# Designing a minibinder against a hydrogenase maturation protease

The target is a hydrogenase maturation protease from Pseudomonadota, and the binder is an 86-residue miniprotein.

Target sequence: MDQALAREVVVFGIGNPSRGDDALGHLLLQRLEEARLPGIATVEDFQLQIEHAIDLQGRSLALFIDAGQGTPAPFSFEPVRPRFNPAHTSHALSPGDVLAVYAQALGQVPPPAYVLCLRGQCFELGEGLSPAALAHLDAAWTFLAELCRLPDAEAWGRRRTLPGFPLPS

Starting binder: GPKIVTIPNDPEKIGEYLMAVMIAVLRQYVENAEKDPETGKLLKRPRFDLEQVEDGPDVSIYHLTVTDRNQDGTVVEVVEYEIIAN

Here is the predicted structure of the unmutated complex.
């Protein structure tokens, strides 16, 4: 009960809004912010950085939102575990990297975490959203709103998706 | 002057070594940072910027800049590290 008032969930919106469907994470985060749900903190950036581990402090749940061409339509929702990706040569961190950084630098077990990855089609500089991506954004918003009404790790775990299957409404 | 850190010059593991340095720097930041006495949460939010400034066959040099900011984004402090892979 007290945890719902203390911004227990942190939601990261990741992507470059100037590159077509790569804006999906930021757009979904904007919808979440506009809904003004209690207990939700938001963090927006072009890519994950090492200091984002600090944003996990005191949270009971973490959600990372991004977009990808390889994810099943309309989106995927999967748990993520702390672990370092040995191929992070571009200084961009994965969600797993951020969780692992949190464990090592803050000395605490990171919160349960999930990735919500929206299917995008066009990632060209200067392009707006593709029509399919807009439909995927709408579906993802319905799903995210349902998650946030019950911000519980076990409840979220039951909502994980399987590749190539549409989610029930 | 920048703070000097030396790591092995191993092209296959350089990413791991750089990450370990950044984690150590973040850990030191967290240990030394001002915290809210009631919640224990950090009062400032840093920004880490890592840039390779030399890519030689025997030596690689990176600059890590840690920019400390208030919650409103105002810069408070900049700490620089020079990471030498040799």
């Amino acid at each position: 009960m007290d945890q719902a008032l203390a911004r227990e969930v942190v939601v990261f919106g990741i992507g470059n809004p100037s590159r077509g469907d790569d804006a999906l994470g930021h757009l979904l985060l904007q919808r979440l912010e506009e809904a003004r749900l209690p207990g939700i903190a938001t963090v927006e950036d072009f890519q994950l950085q090492i200091e984002h581990a600090i944003d996990l402090q005191g949270r009971s749940l973490a959600l990372f939102i991004d977009a990808g061409q390889g994810t099943p339509a309309p989106f995927s929702f999967e748990p993520v575990r702390p672990r370092f990706n040995p191929a992070h040569t571009s200084h961009a961190l994965s969600p797993g990297d951020v969780l692992a950084v949190y464990a090592q630098a803050l000395g605490q077990v990171p919160p349960p975490a999930y990735v919500l990855c929206l299917r995008g089609q066009c990632f060209e500089l200067g392009e707006g959203l593709s029509p399919a991506a807009l439909a995927h954004l709408d579906a993802a918003w319905t799903f995210l709103a349902e998650l946030c009404r019950l911000p519980d790790a076990e409840a979220w775990g039951r909502r994980r998706t399987l590749p190539g299957f549409p989610l029930p409404s | 002057g920048p703070k000097i850190v030396t790591i092995p010059n191993d092209p296959e593991k350089i990413g791991e070594y750089l990450m370990a340095v950044m984690i150590a720097v973040l850990r030191q930041y967290v240990e030394n940072a001002e915290k809210d006495p009631e919640t224990g949460k950090l009062l400032k939010r840093p920004r880490f910027d890592l840039e390779q400034v030399e890519d030689g066959p025997d030596v690689s040099i990176y600059h890590l800049t840690v920019t400390d900011r208030n919650q409103d984004g105002t810069v408070v402090e900049v700490v620089e590290y020079e990471i030498i892979a040799n």

The site combines nonpolar and acidic surface. The binder's first helix lies against a largely nonpolar patch that includes the target's Ile50, Ile54, Val101, Ala105 and Leu106. Alongside it, the binder's second strand meets the target's Asp45, Glu51 and Asp55.

All structures and binding effects described here come from calculation, not experiment. Each trial makes a substitution in the working design, the best binder so far, and is compared with it.

## Trial 1: G15D

The binder's Gly15, in the first helix, has no steady contact with the target. With aspartate in its place, predicted affinity is about the same. Asp15 packs against the target's Thr89, but a small, charged side chain probably buries too little surface to matter. Glycine stays.

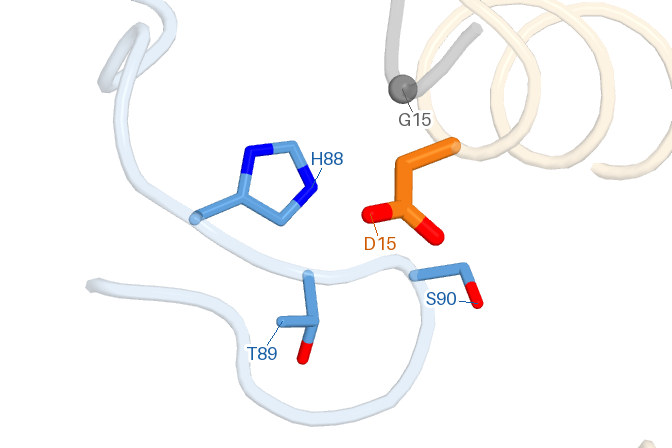
G15D is shown near the target's His88, Thr89 and Ser90, with the old side chain in gray, the new one in orange and target residues in blue. These views use one predicted model apiece and draw its polar contacts as dashes; the text goes by what most predictions agree on, which may be fewer bonds.

## Trial 2: R27K

Arg27, on the same binder helix, packs against the target's Ala105. Substituting lysine leaves predicted affinity essentially unchanged, and arginine is retained. Lys27 rests on the same alanine, presumably because either residue can offer a methyl group the nonpolar stem of its side chain.

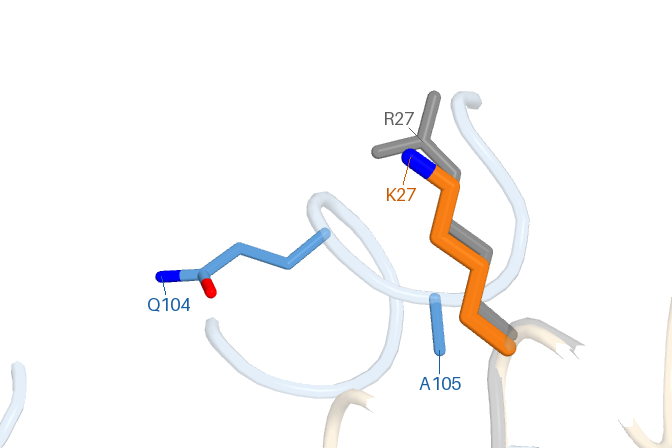
R27K is shown beside the target's Gln104 and Ala105.

## Trial 3: V30M

Further along the helix, the binder's Val30 packs against the target's Leu106. Methionine here gives higher predicted affinity, and V30M enters the working design.

Met30 keeps the Leu106 contact and also reaches the target's Ile54, while the binder's Leu26 gains packing on the target's Ile50. Valine is short and branches close to the backbone. Methionine is longer, flexible and better suited to a helix, so it likely fills this nonpolar patch more completely.

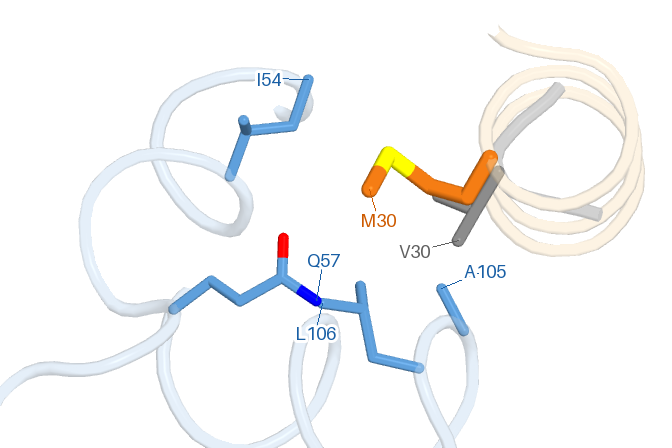
V30M is shown with the target's Ile54, Gln57, Ala105 and Leu106.

## Trial 4: G15Y

The binder's Gly15, which now grazes the target's Thr89, is replaced with tyrosine. Predicted affinity hardly moves, so glycine remains. The ring brushes the target's His88, Thr89, Leu93 and Asp97 without settling against them. As with aspartate, adding a side chain here seems to contribute little.

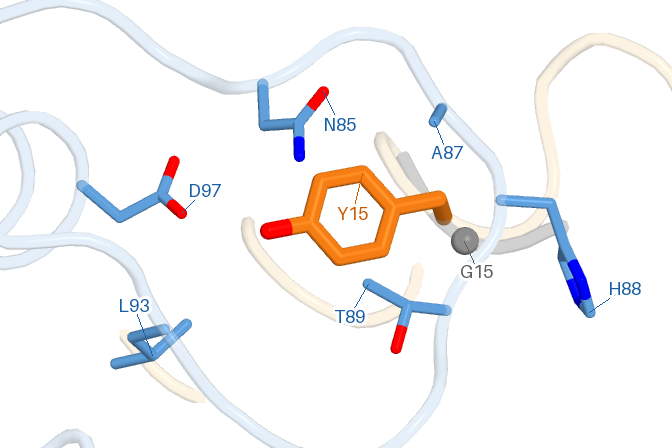
G15Y is shown near the target's His88, Thr89, Leu93 and Asp97.

## Trial 5: L42I

Leu42, in a binder loop, packs against the target's Ile54. Changing it to its isomer, isoleucine, lowers predicted affinity, and the working design keeps leucine.

Ile42 still packs on Ile54, but contacts change elsewhere. The binder's Arg27 gains a hydrogen bond to the backbone of the target's Ala105, and its Tyr29 packs on Ile54, while its Leu26 loses the target's Ile50. Branching nearer the backbone may disturb how loop and helix fit together, although the contacts alone do not settle the cause.

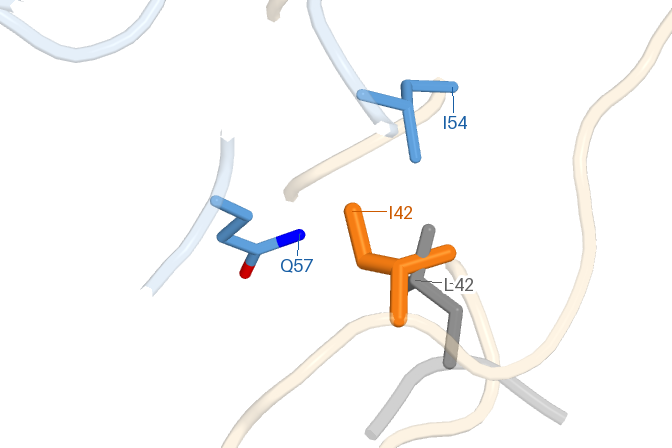
L42I is shown against the target's Ile54 and Gln57.

## Trial 6: L50I

The binder's Leu50, on the second strand, makes only glancing contact with the target's Ser90. Isoleucine yields similar predicted affinity and is not adopted. Its contact with the serine is just as faint, so there is probably no close fit for a change in branching to affect.

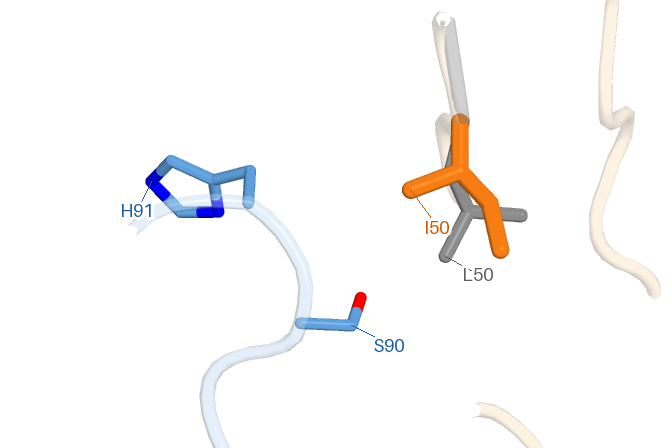
L50I is shown near the target's Ser90 and His91.

## Trial 7: E51K

The binder's own Glu51, next along the strand, has no stable partner on the target. Reversing its charge with lysine makes no real difference to predicted affinity, and glutamate stays. Lys51 finds no partner either, and is apparently too far from the target's acidic residues to benefit from them.

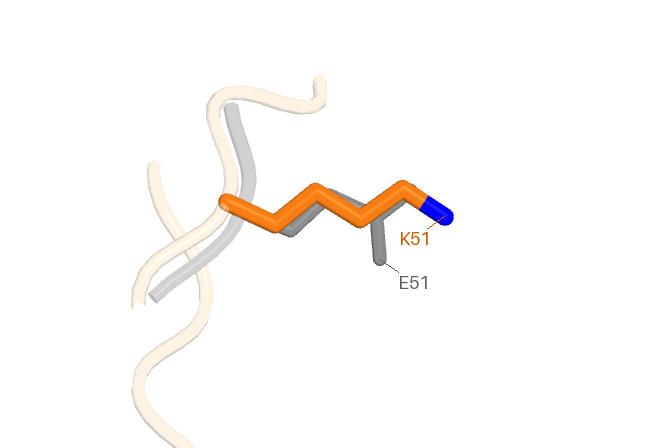
E51K is shown with no target residue close enough to draw.

## Trial 8: D49L

Asp49, on the same binder strand, also lacks a steady target contact. When it becomes leucine, predicted affinity holds level, so aspartate is kept. Leu49 does not engage the target, and a hydrophobic side chain is expected to help binding mainly when the complex buries it.

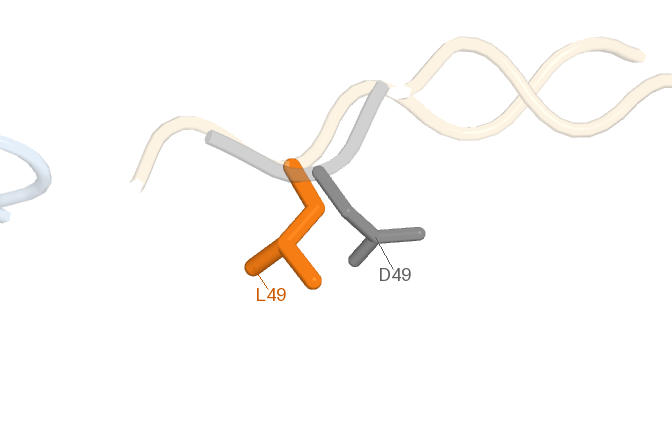
D49L is shown with no target residue within drawing range.

## Trial 9: L50H

Histidine replaces the binder's Leu50, which lightly touches the target's Ser90. The result is comparable predicted affinity, and leucine remains. His50 makes no lasting contact with the target, suggesting that the original touch is worth little.

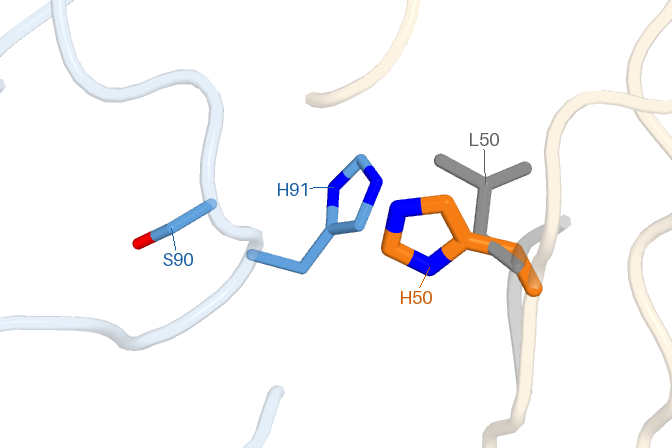
L50H is shown near the target's Ser90 and His91.

## Trial 10: R47Q

On the second strand, the binder's Arg47 forms salt bridges with the target's Asp45 and Glu51. Neutral glutamine leaves predicted affinity about where it was, and arginine is retained.

Gln47 loses the bridges and only skims the target's Glu51. Exposed charges must give up favorable interactions with water in order to pair, which may explain why these bridges seem to yield so little net benefit.

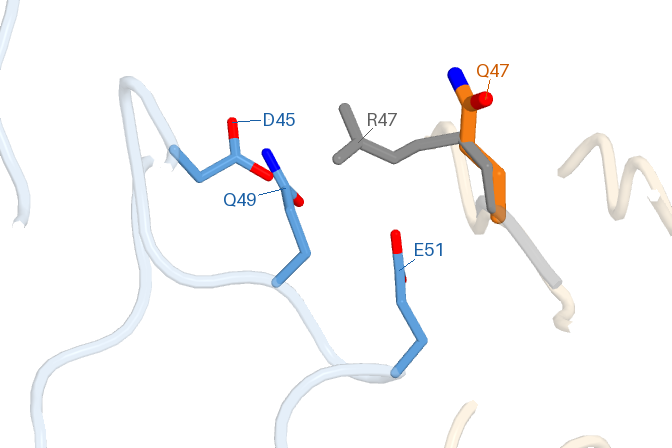
R47Q is shown with the target's Asp45, Gln49 and Glu51.

## Trial 11: L50K

The binder's Leu50, in marginal contact with the target's Ser90, is changed to lysine. Predicted affinity shows no clear change, and leucine stays. Lys50 forms a hydrogen bond to the backbone of that serine, but water probably competes well for such a bond. Nonpolar, aromatic and charged side chains all appear interchangeable here.

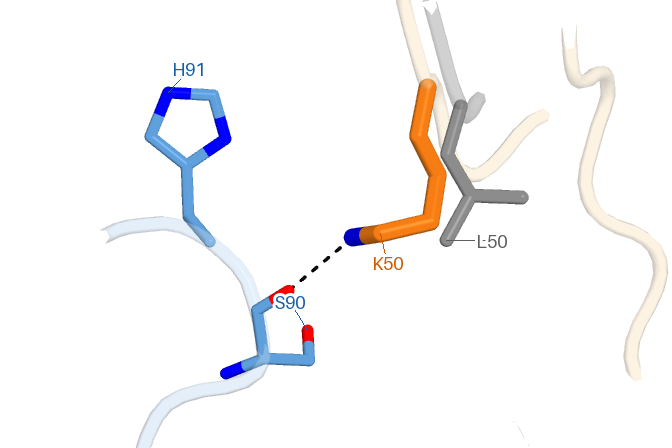
L50K is shown beside the target's Ser90 and His91.

## Trial 12: K35I

Lys35 lies in the binder loop after the first helix and has no steady target contact. With isoleucine, predicted affinity is higher, and K35I joins V30M in the working design.

Ile35 itself only brushes the target's Leu5 and Arg59, but the binder shifts its pose. Its Met30 now packs on the target's Ala53 and makes a backbone hydrogen bond with Gln57, and its Leu26 gains the target's Glu51. In exchange, the binder's Met22, Ile23 and Leu26 lose the target's Ile50, Phe84 and Ala105, respectively.

Removing a positive charge near the target's Arg59 may let the loop sit closer, or isoleucine may favor a different loop shape. Either way, the benefit probably comes from reseating the binder more than from the new side chain's own contacts.

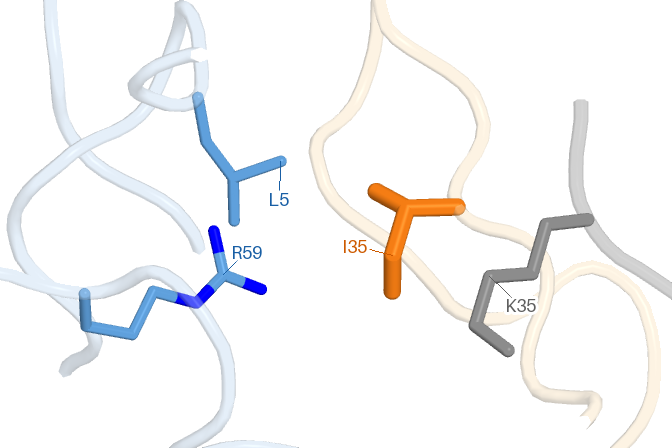
K35I is shown near the target's Leu5 and Arg59, with the old binder laid onto the new pose.

## Trial 13: R47N

The binder's Arg47, still bridging to the target's Asp45 and Glu51, becomes asparagine. Predicted affinity is much the same, so arginine remains. Asn47 trades the salt bridges for a hydrogen bond to the target's Glu51. Together with the glutamine result, this suggests that the positive charge is dispensable.

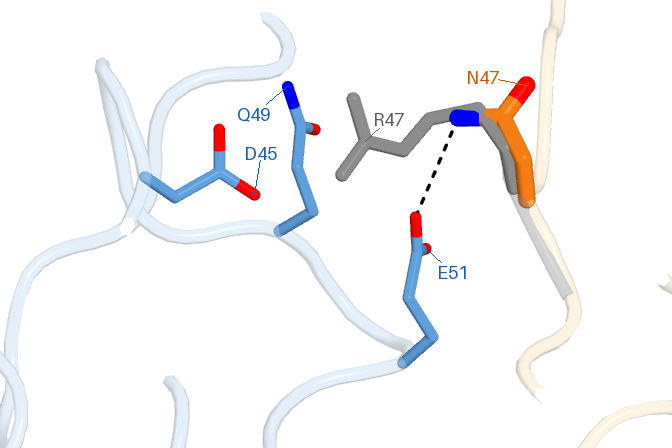
R47N is shown with the target's Asp45, Gln49 and Glu51.

## Trial 14: E38Q

Glu38, in the binder's loop, makes a backbone hydrogen bond with the target's Arg7. Glutamine has no appreciable effect on predicted affinity and is not carried forward. The bond persists, as is reasonable for an interaction that does not rely on the side chain's charge.

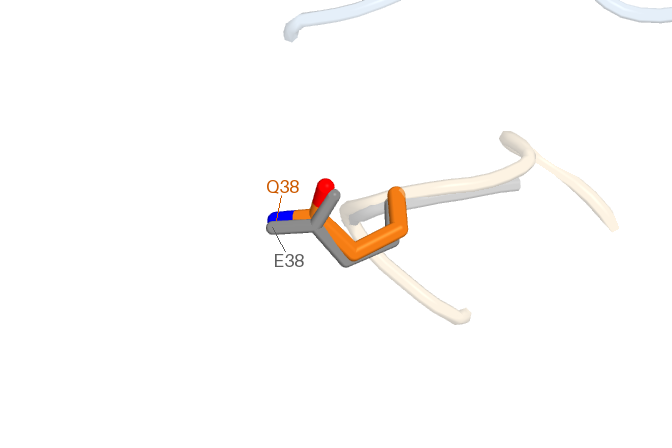
E38Q is shown with no target residue near enough to be drawn.

## Trial 15: R27Y

In the current pose, the binder's Arg27 only grazes the target's Ala105. Tyrosine produces roughly equal predicted affinity, and arginine stays. The ring packs on the target's Leu106, and the binder's Met19 gains packing on the target's His88. The contacts do not explain why this added packing brings no benefit.

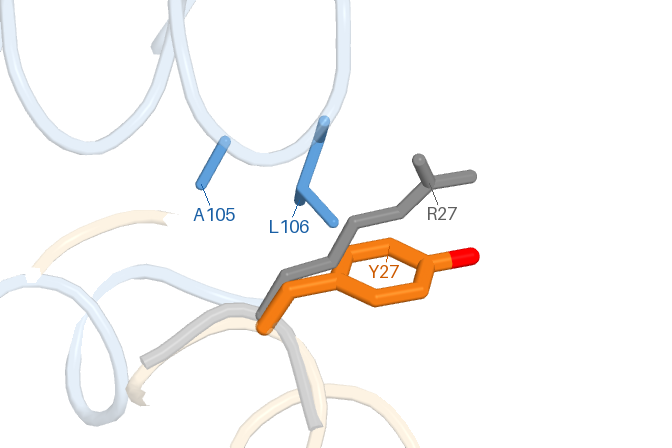
R27Y is shown beside the target's Ala105 and Leu106.

## Trial 16: R27K

Lysine again replaces the binder's Arg27, this time starting from a light contact with the target's Ala105. Predicted affinity stays level, and arginine is kept. Lys27 touches the alanine just as lightly. Across both poses, this position seems fairly indifferent to the side chains tried.

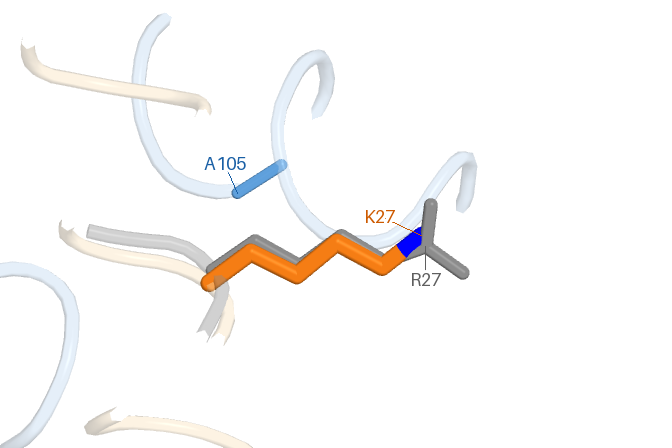
R27K is shown next to the target's Ala105.

## Trial 17: R45K

The binder's Arg45, on the second strand, forms a salt bridge with the target's Asp55. With lysine, predicted affinity is practically unchanged, so arginine stays. Lys45 preserves the bridge, suggesting that either positive side chain can serve. This does not tell us whether the charge itself is needed.

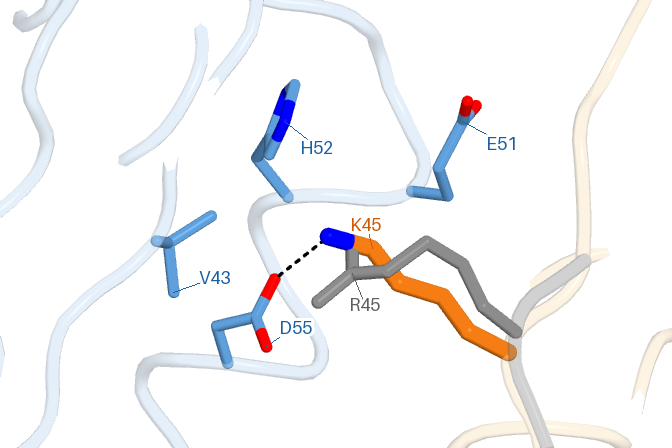
R45K is shown with the target's Val43, Glu51, His52 and Asp55.

## The final design

The best design carries V30M and K35I. Its predicted affinity is far higher than that of the starting binder, and its interface is modelled with confidence.

Final binder: GPKIVTIPNDPEKIGEYLMAVMIAVLRQYMENAEIDPETGKLLKRPRFDLEQVEDGPDVSIYHLTVTDRNQDGTVVEVVEYEIIAN

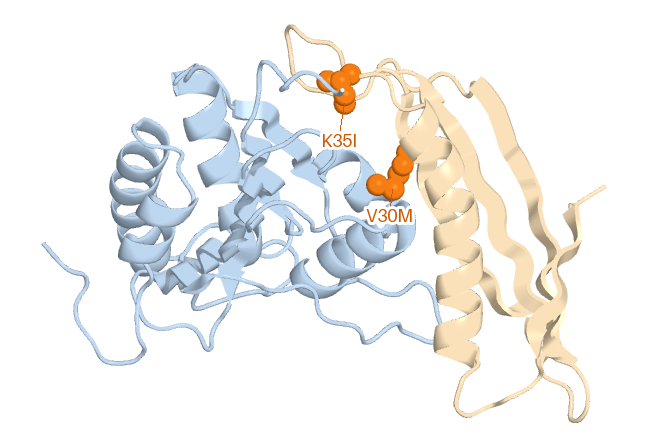
The whole final complex is shown with the target in pale blue, the binder in pale orange and the side chains that differ from the start as orange spheres.

## What this target wants from a binder

The predictions favor well-fitted nonpolar packing around the target's Ile54, which the binder's Leu26, Met30, Leu42 and Pro46 all contact. Position 30 does better with long, flexible methionine than with valine, and Met30 also reaches the target's Ala53, Gln57, Tyr102 and Leu106. On either side, the binder's Phe48 covers the target's Ile50 and Glu51, and its Ile23 covers Val101, Gln104 and Ala105, though neither position was varied.

In the binder's loop, the predictions favor isoleucine over lysine at position 35. In the resulting design, binder residues 38 to 40 make backbone hydrogen bonds with the target's Arg7 and Arg59. Facing the target's acidic residues, binder position 45 accepts arginine or lysine, while position 47 also tolerates neutral amides.

The predictions argue against isoleucine at binder position 42, where leucine's shape seems to matter, and they show no reward for the substitutions tried at binder positions 15, 27, 38, 49, 50 and 51. What they favor is a close fit on the nonpolar patch and a well-seated loop, with little expected from extra contacts at the rim.